# Side-chain swaps in a nanobody against a DUF4249 family protein

The target was a DUF4249 family protein from Cytophagales.

Target sequence: MKKTIYLLTVVTTIFLTGCQNENSVNPRPTEEIVSTVTISGRVRAELVTTNAVLENAPDGLKIVAEISTRDLAQNPSSSITYPNKYYETTLSNGQYSINVEAGPFGSTVRLYFPDFRADVQTASTPVSTLFSGATRTDFVVKGVSSIVDFNY

Starting nanobody, numbered sequentially along the chain: EVQLVESGGGLVEAGGSLRLSCVASGLTFSLYAMAWFRQVPGQEREFVSHISRSGGDTYYADSVKGRFTISRDNAKNAMYLQMNELKPDDTAVYYCAAIRPNIRDYFYPELYRFWGQGTQVTVSS

Backbone model:
């Protein structure tokens, strides 16, 4: 699990407002009801053209998951702009695992698999080439792990 | 057992037309980008044309632009090359080839995993 760029910025209750008739404290700010769920998978690429299998994609690829913080809100509002939240992890031994937040009704997750350059072993000399990444969409709910594999 | 089989080659007079076909078996055809290459004896294989896995993006070598049209029919596991306004310089063995679509440098024949046996095209003057 890599650093989370932002936890959540949906309305933070900062003020005392409204119809309080007591010297009691304000009601607690509304907390998000979220659960952490895991998305994992295998990532492969054609790094050798002379065999029948795809290889593990290179170690070190940074895989990014994105949700809208609207999905984390219990009562989303059309009048609020909800920033995105990003999670990242690093591919190791052809596998990744990333923890994301599932909101009260689930979260739509966009997974970004990056471009990378690598040498491809061919029947003759190795060829350095660019591999184009892609985006995959997943949907996560509380208590359910998800698997998303990707072949370049 | 992946096989790519070309057909449609032959002898044609300059200015004529031919249509090449490539039929694939033993692979999930719609998962691959496809290309045509050609080769004259004693020379390296030359890129002719490339088509994305869906058929939505096509690319041509400058020497064939406007004369050749690549297409594919994923339901038939087939790719085609319509060759019009043929010139003697188009004489070659034509090969179809398959590559993973995420590999960007599709002009390099070394990066293609699967190849056909080739079909001869001869253009007389």

All structures and binding changes described here were predicted by a computational model, and none was measured.

## 1. Arginine 113 to lysine

Swapping arginine 113 to lysine, in the binder's CDR3 loop, gave a variant predicted to bind more tightly than the starting design. Arg113 had formed a salt bridge with target Glu46, rested against Glu46, Thr49 and Ala52, and hydrogen-bonded to the backbone of Asn51. Lysine gave up the Ala52 contact, kept the others and added a hydrogen bond to the backbone of target Val53. Its compact charged tip may fit better among this loop's backbone oxygens. The variant became the running best.

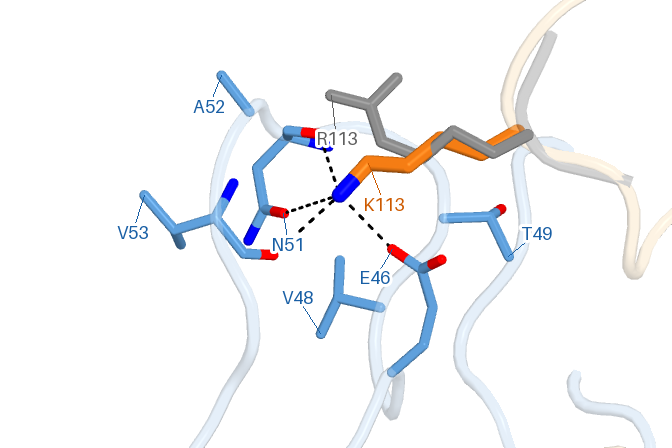
Arginine 113 to lysine, with the old side chain in gray, the new one in orange, and target residues including Glu46, Asn51 and Val53 in blue. These views use one predicted model apiece and draw its polar contacts as dashes; the discussion ignores those that don't recur across predictions.

## 2. Isoleucine 103 to phenylalanine and leucine 111 to methionine

The paired CDR3 swaps of isoleucine 103 to phenylalanine and leucine 111 to methionine scored far below the running best. Ile103 had sat against target Thr129 and Phe131, and Leu111 against Val120, Val127 and Thr129, a largely nonpolar patch on the target's strands. The model could not place the variant reliably, so its new contacts were unknown, and this result alone could not separate the swaps.

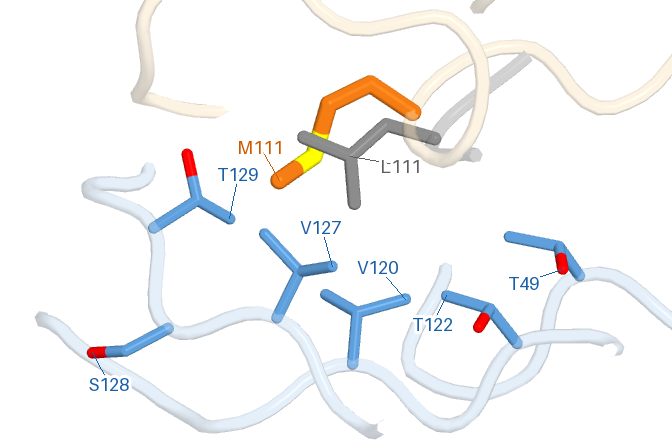
Leucine 111 to methionine near target Val120, Val127 and Thr129, with the variant overlaid on the earlier design's pose.

## 3. Isoleucine 103 to phenylalanine

On its own, isoleucine 103 to phenylalanine was strongly disfavored by the calculation. Again no dependable binding geometry emerged. The space beside target Thr129 and Phe131 probably suits a branched aliphatic group better than a larger, rigid ring. This swap was enough to account for the previous result, leaving the effect of methionine at binder position 111 unresolved.

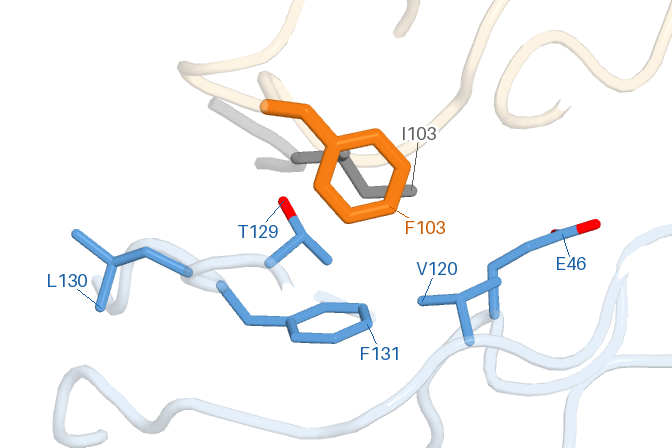
Isoleucine 103 to phenylalanine, shown with target Thr129, Leu130 and Phe131.

## 4. Aspartate 105 to glutamine

The calculation favored changing aspartate 105 to glutamine in CDR3. Asp105 had touched target Thr129 and hydrogen-bonded to it. Glutamine stayed against Thr129 but bonded instead to the backbone of the flanking Ser128 and Leu130, while elsewhere binder Arg100 gained contact with target Leu54. An amide can both donate and accept hydrogen bonds, which plausibly suits an exposed strand backbone better than a carboxylate that only accepts them. Gln105 joined Lys113 in the running best.

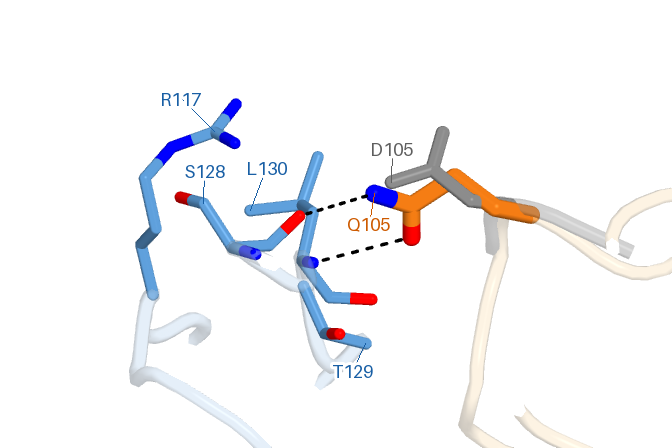
Aspartate 105 to glutamine beside target Ser128, Thr129 and Leu130.

## 5. Lysine 113 to asparagine

Changing lysine 113 to asparagine was predicted to be highly damaging. In the running best, the lysine paired with target Glu46, lay against Thr49 and hydrogen-bonded to Asn51 and Val53. The variant's placement was too uncertain to show what survived. Asparagine is shorter and neutral, so it cannot form the salt bridge and may also have fallen short of the loop backbone.

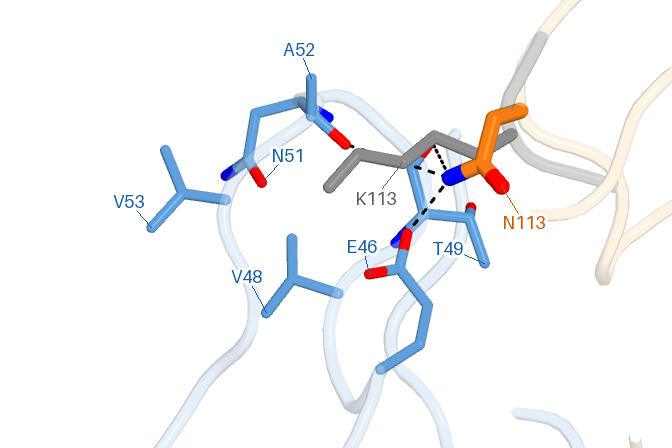
Lysine 113 to asparagine, with target Glu46, Thr49, Asn51 and Val53.

## 6. Arginine 104 to serine

After the CDR3 swap of arginine 104 to serine, the nanobody was predicted to bind much more weakly than the running best. Serine preserved both the contact with target Leu130 and the main-chain hydrogen bond to it, but the salt bridge to target Asp115 disappeared. The penalty could have reflected the loss of charge or the loss of side-chain bulk, since serine removed both at once.

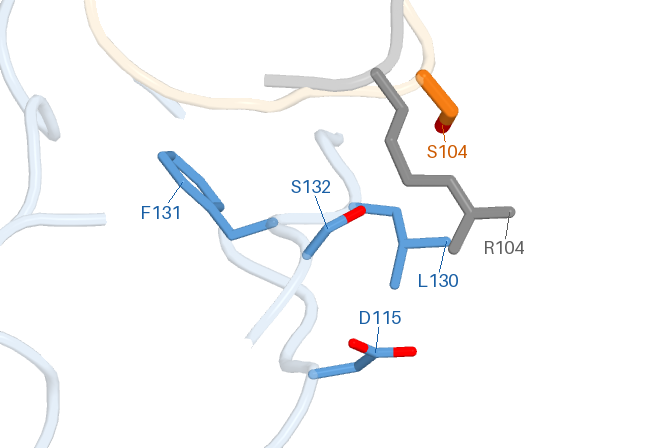
Arginine 104 to serine, with target Asp115, Leu130 and Ser132.

## 7. Arginine 100 to histidine

Another CDR3 swap, arginine 100 to histidine, scored far below the running best. Arg100 had lain against target Glu46, Leu54 and Tyr152 and hydrogen-bonded to the backbone of Asn151 and Tyr152, at the end of the target chain. No trustworthy complex was predicted with histidine. Being shorter and mostly uncharged, it probably could not reproduce arginine's reach or its fit to these polar groups.

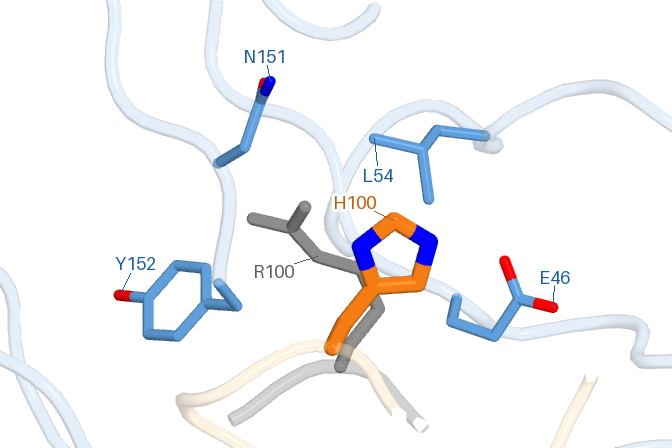
Arginine 100 to histidine among target Glu46, Leu54, Asn151 and Tyr152.

## 8. Isoleucine 103 to histidine and arginine 104 to tyrosine

The calculation strongly disfavored combining isoleucine 103 to histidine with arginine 104 to tyrosine. The original pair had covered target Thr129, Leu130 and Phe131, with the arginine also reaching Asp115. The variant had no well-defined position on the target. A ring at binder position 103 may have been the difficulty, as with phenylalanine, but the tyrosine could also have contributed.

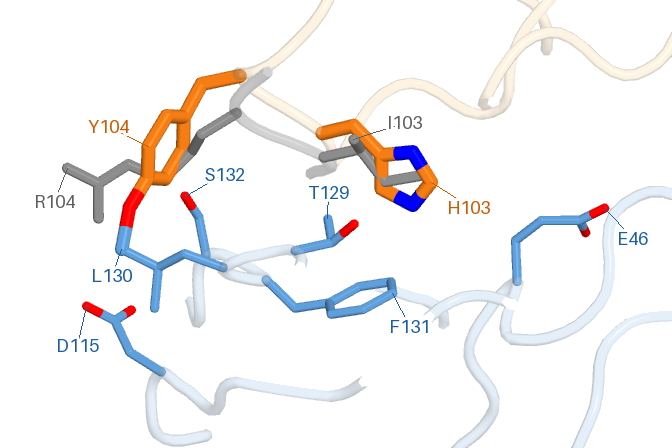
Isoleucine 103 to histidine and arginine 104 to tyrosine, with target Asp115, Thr129, Leu130 and Phe131.

## 9. Tyrosine 108 to phenylalanine and leucine 111 to methionine

Together, tyrosine 108 to phenylalanine and leucine 111 to methionine were predicted to be very damaging. Both CDR3 residues had leaned on target Val127, and Leu111 also met Val120. Although the swaps were chemically conservative, the model no longer settled on a binding arrangement. The tyrosine hydroxyl, the branched shape of leucine or both may have mattered, but the contacts did not reveal which.

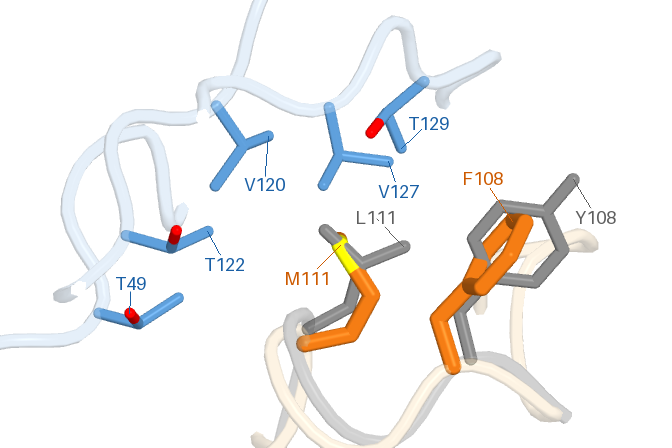
Tyrosine 108 to phenylalanine and leucine 111 to methionine near target Val120, Thr122 and Val127.

## 10. Arginine 100 to phenylalanine

The variant carrying arginine 100 to phenylalanine was predicted to bind far more weakly than the running best. Its interface could not be modelled with confidence. Phenylalanine offers nonpolar surface that might suit target Leu54 and Tyr152, but its ring cannot replace arginine's hydrogen bonds to the backbone of Asn151 and Tyr152. Bulk alone appeared insufficient here.

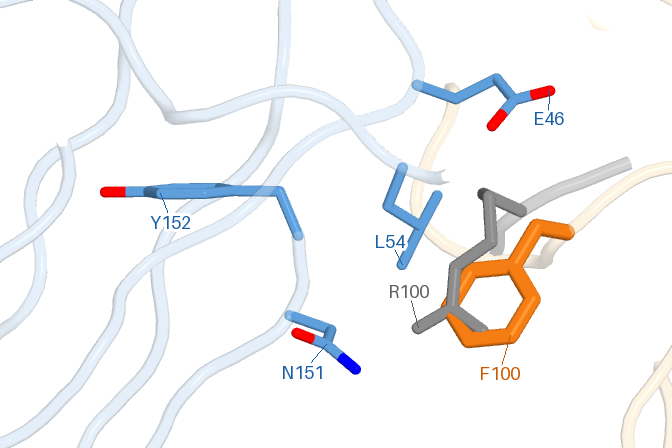
Arginine 100 to phenylalanine, shown with target Glu46, Leu54, Asn151 and Tyr152.

## 11. Asparagine 102 to aspartate

Swapping asparagine 102 to aspartate in CDR3 was heavily disfavored by the calculation. Asn102 had rested on target Tyr152 and hydrogen-bonded to the backbone of Ser132 through both its main chain and its side chain. The prediction gave no reliable contacts for aspartate. It has nearly the same shape as asparagine, so the likely causes were the added negative charge or the loss of a side-chain hydrogen-bond donor.

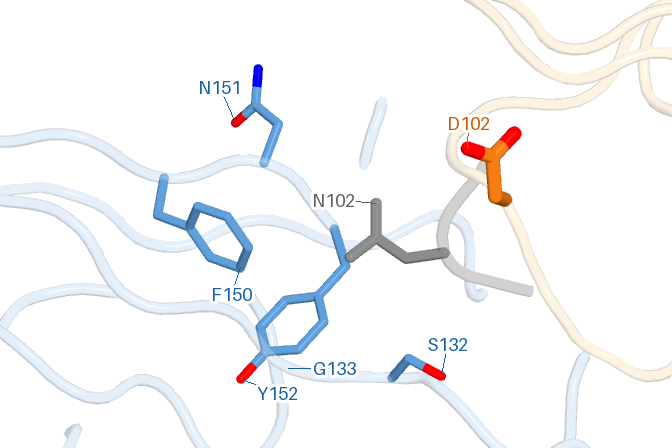
Asparagine 102 to aspartate near target Ser132 and Tyr152, with the variant superimposed on the earlier design's pose.

## 12. Asparagine 102 to leucine

Asparagine 102 to leucine scored far below the running best. How this variant would sit on the target remained uncertain. Leucine adds no charge, yet like aspartate it cannot donate a side-chain hydrogen bond to the backbone of target Ser132. Taken together, these swaps suggested that the position needed a donor, although leucine's bulk may also have interfered.

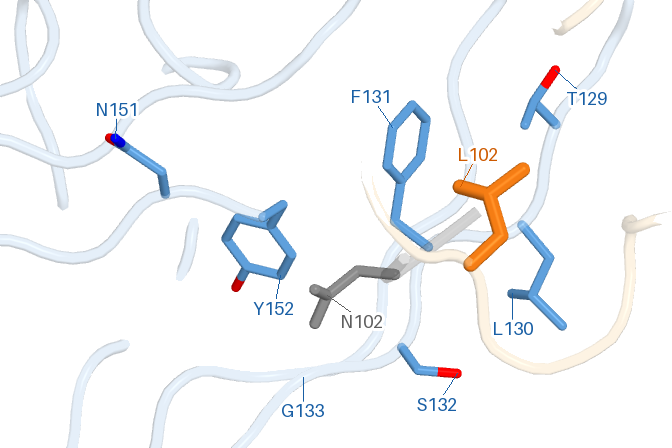
Asparagine 102 to leucine, laid onto the earlier design's pose, with target Phe131, Ser132 and Tyr152.

## 13. Arginine 104 to isoleucine

Changing arginine 104 to isoleucine was predicted to be tolerated, scoring about level with the running best. Isoleucine lost the salt bridge to target Asp115, kept the main-chain hydrogen bond and packing with Leu130, and added contact with Ser132. The salt bridge therefore seemed dispensable when a side chain supplied enough packing, which serine presumably had not. With no clear gain, the running best retained Arg104.

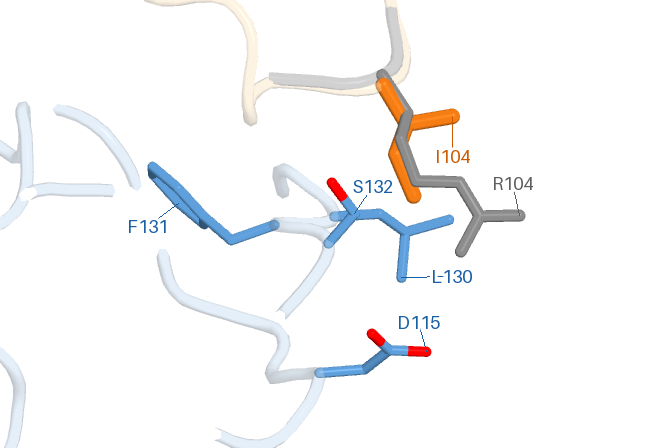
Arginine 104 to isoleucine beside target Asp115, Leu130 and Ser132.

## 14. Arginine 100 to threonine

The model predicted much weaker binding for arginine 100 to threonine. The short side chain only grazed target Glu46, Leu54 and Tyr152, and the hydrogen bonds to the backbone of Asn151 and Tyr152 were gone. Binder Asn102 also lost its side-chain bond to the backbone of target Ser132. Arg100 may thus have steadied the neighboring part of CDR3 as well as making its own contacts.

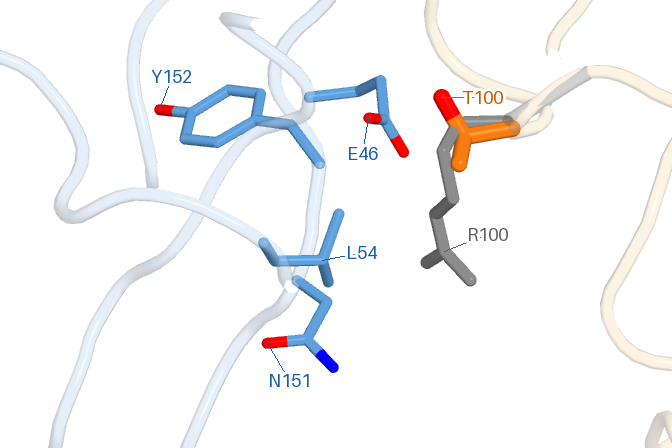
Arginine 100 to threonine, with target Glu46, Leu54, Asn151 and Tyr152.

## 15. Glutamine 105 to asparagine

Glutamine 105 to asparagine left predicted binding essentially unchanged. Asparagine made the same hydrogen bonds to the backbone of target Ser128 and Leu130 and still lay against Thr129. Because the similarly sized aspartate had scored below glutamine, the neutral amide appeared to matter more than side-chain length. Gln105 stayed in the running best.

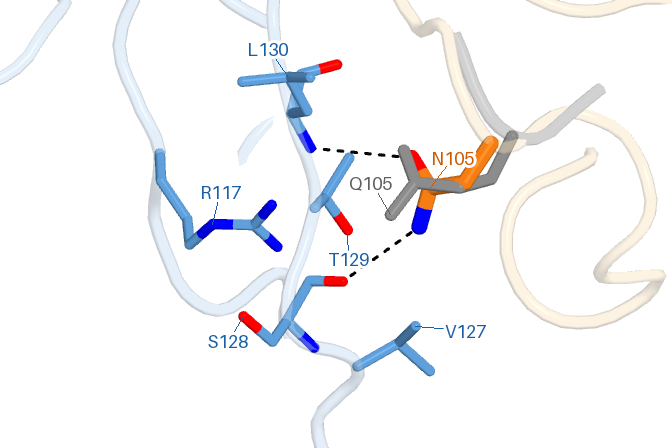
Glutamine 105 to asparagine alongside target Ser128, Thr129 and Leu130.

## 16. Leucine 31 to aspartate and asparagine 102 to serine

A variant combining leucine 31 to aspartate with asparagine 102 to serine scored above the running best. Binder position 31, in CDR1, had no persistent contact with the target before or after. Ser102 kept the main-chain bond to target Ser132 and the contact with Tyr152, while its side chain bonded to the backbone of Tyr152 instead of Ser132.

That fitted the idea of a small donor at position 102. Neither swap was tested alone, however, and an indirect effect of Asp31 remained possible. Both were carried into the running best.

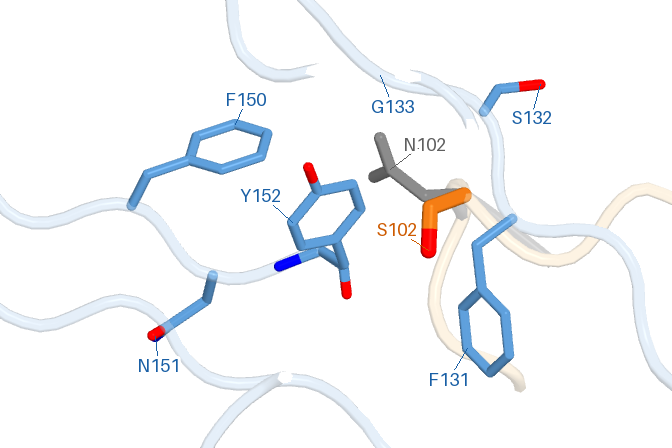
Asparagine 102 to serine, with target Ser132, Asn151 and Tyr152.

## 17. Serine 102 to threonine and arginine 104 to lysine

Pairing serine 102 to threonine with arginine 104 to lysine was predicted to be severely damaging. Threonine reproduced serine's contacts. Lysine kept the main-chain bond to target Leu130 and still touched Leu130 and Ser132, but lacked the salt bridge to Asp115 and the hydrogen bond to Ser132 that arginine made in the running best. Binder Arg100 also lost contact with target Leu54.

Lysine may have given up arginine's polar contacts without offering isoleucine's branched packing, or threonine's extra methyl group may have shifted the loop. The effects could not be separated, and neither swap was kept.

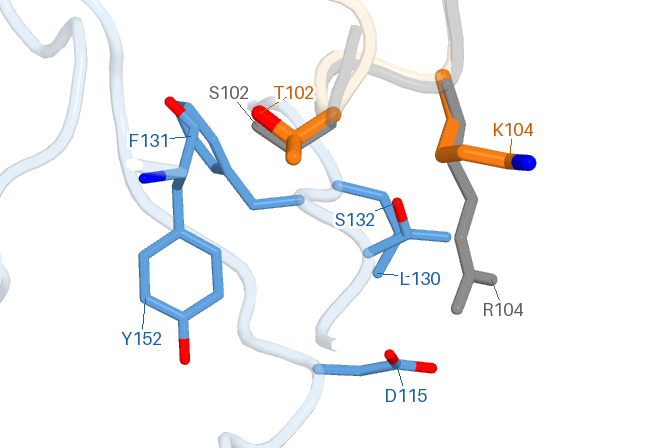
Serine 102 to threonine and arginine 104 to lysine, with target Asp115, Leu130, Ser132 and Tyr152.

## The overall best design

Variant 16 was the best design and was predicted to bind far more tightly than the starting nanobody, with a confidently modelled interface. It carried leucine 31 to aspartate, asparagine 102 to serine, aspartate 105 to glutamine and arginine 113 to lysine.

Final sequence: EVQLVESGGGLVEAGGSLRLSCVASGLTFSDYAMAWFRQVPGQEREFVSHISRSGGDTYYADSVKGRFTISRDNAKNAMYLQMNELKPDDTAVYYCAAIRPSIRQYFYPELYKFWGQGTQVTVSS

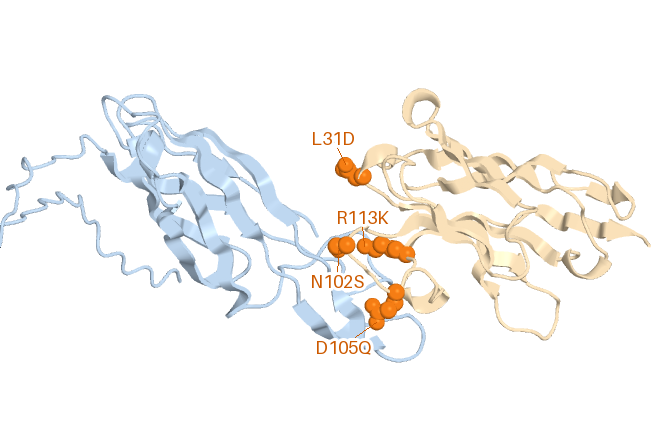
The whole final complex, with the target in pale blue, the binder in pale orange and the side chains that differ from the start as orange spheres.

## What this target wants from a binder

The predictions favored an interface carried by CDR3, with its main chain bonded to target Leu130 and Ser132 and its side chains donating hydrogen bonds to exposed target backbone. At binder position 102, that meant a small neutral donor such as serine or asparagine. At 105, it meant an amide, with glutamine and asparagine about equal.

Long, positively charged side chains were favored around target Glu46. Binder Arg100 reached the backbone of Asn151 and Tyr152 and scored far above every replacement tried. At 113, lysine was preferred to arginine, pairing with Glu46 while bonding to the backbone of Asn51 and Val53. Position 104 accepted either arginine, which reached target Asp115, or isoleucine, which lay against Leu130 and Ser132.

For nonpolar packing, the calculation favored keeping binder Ile103 against target Thr129 and Phe131, and the Tyr108 and Leu111 pair over the patch formed by Val120 and Val127.

The predictions argued against phenylalanine at binder position 103, aspartate or leucine at 102, serine at 104, aspartate at 105, asparagine at 113, and histidine, phenylalanine or threonine at 100. Threonine at 102, histidine at 103, lysine or tyrosine at 104, phenylalanine at 108 and methionine at 111 appeared only in disfavored pairs, so their individual effects remained unknown.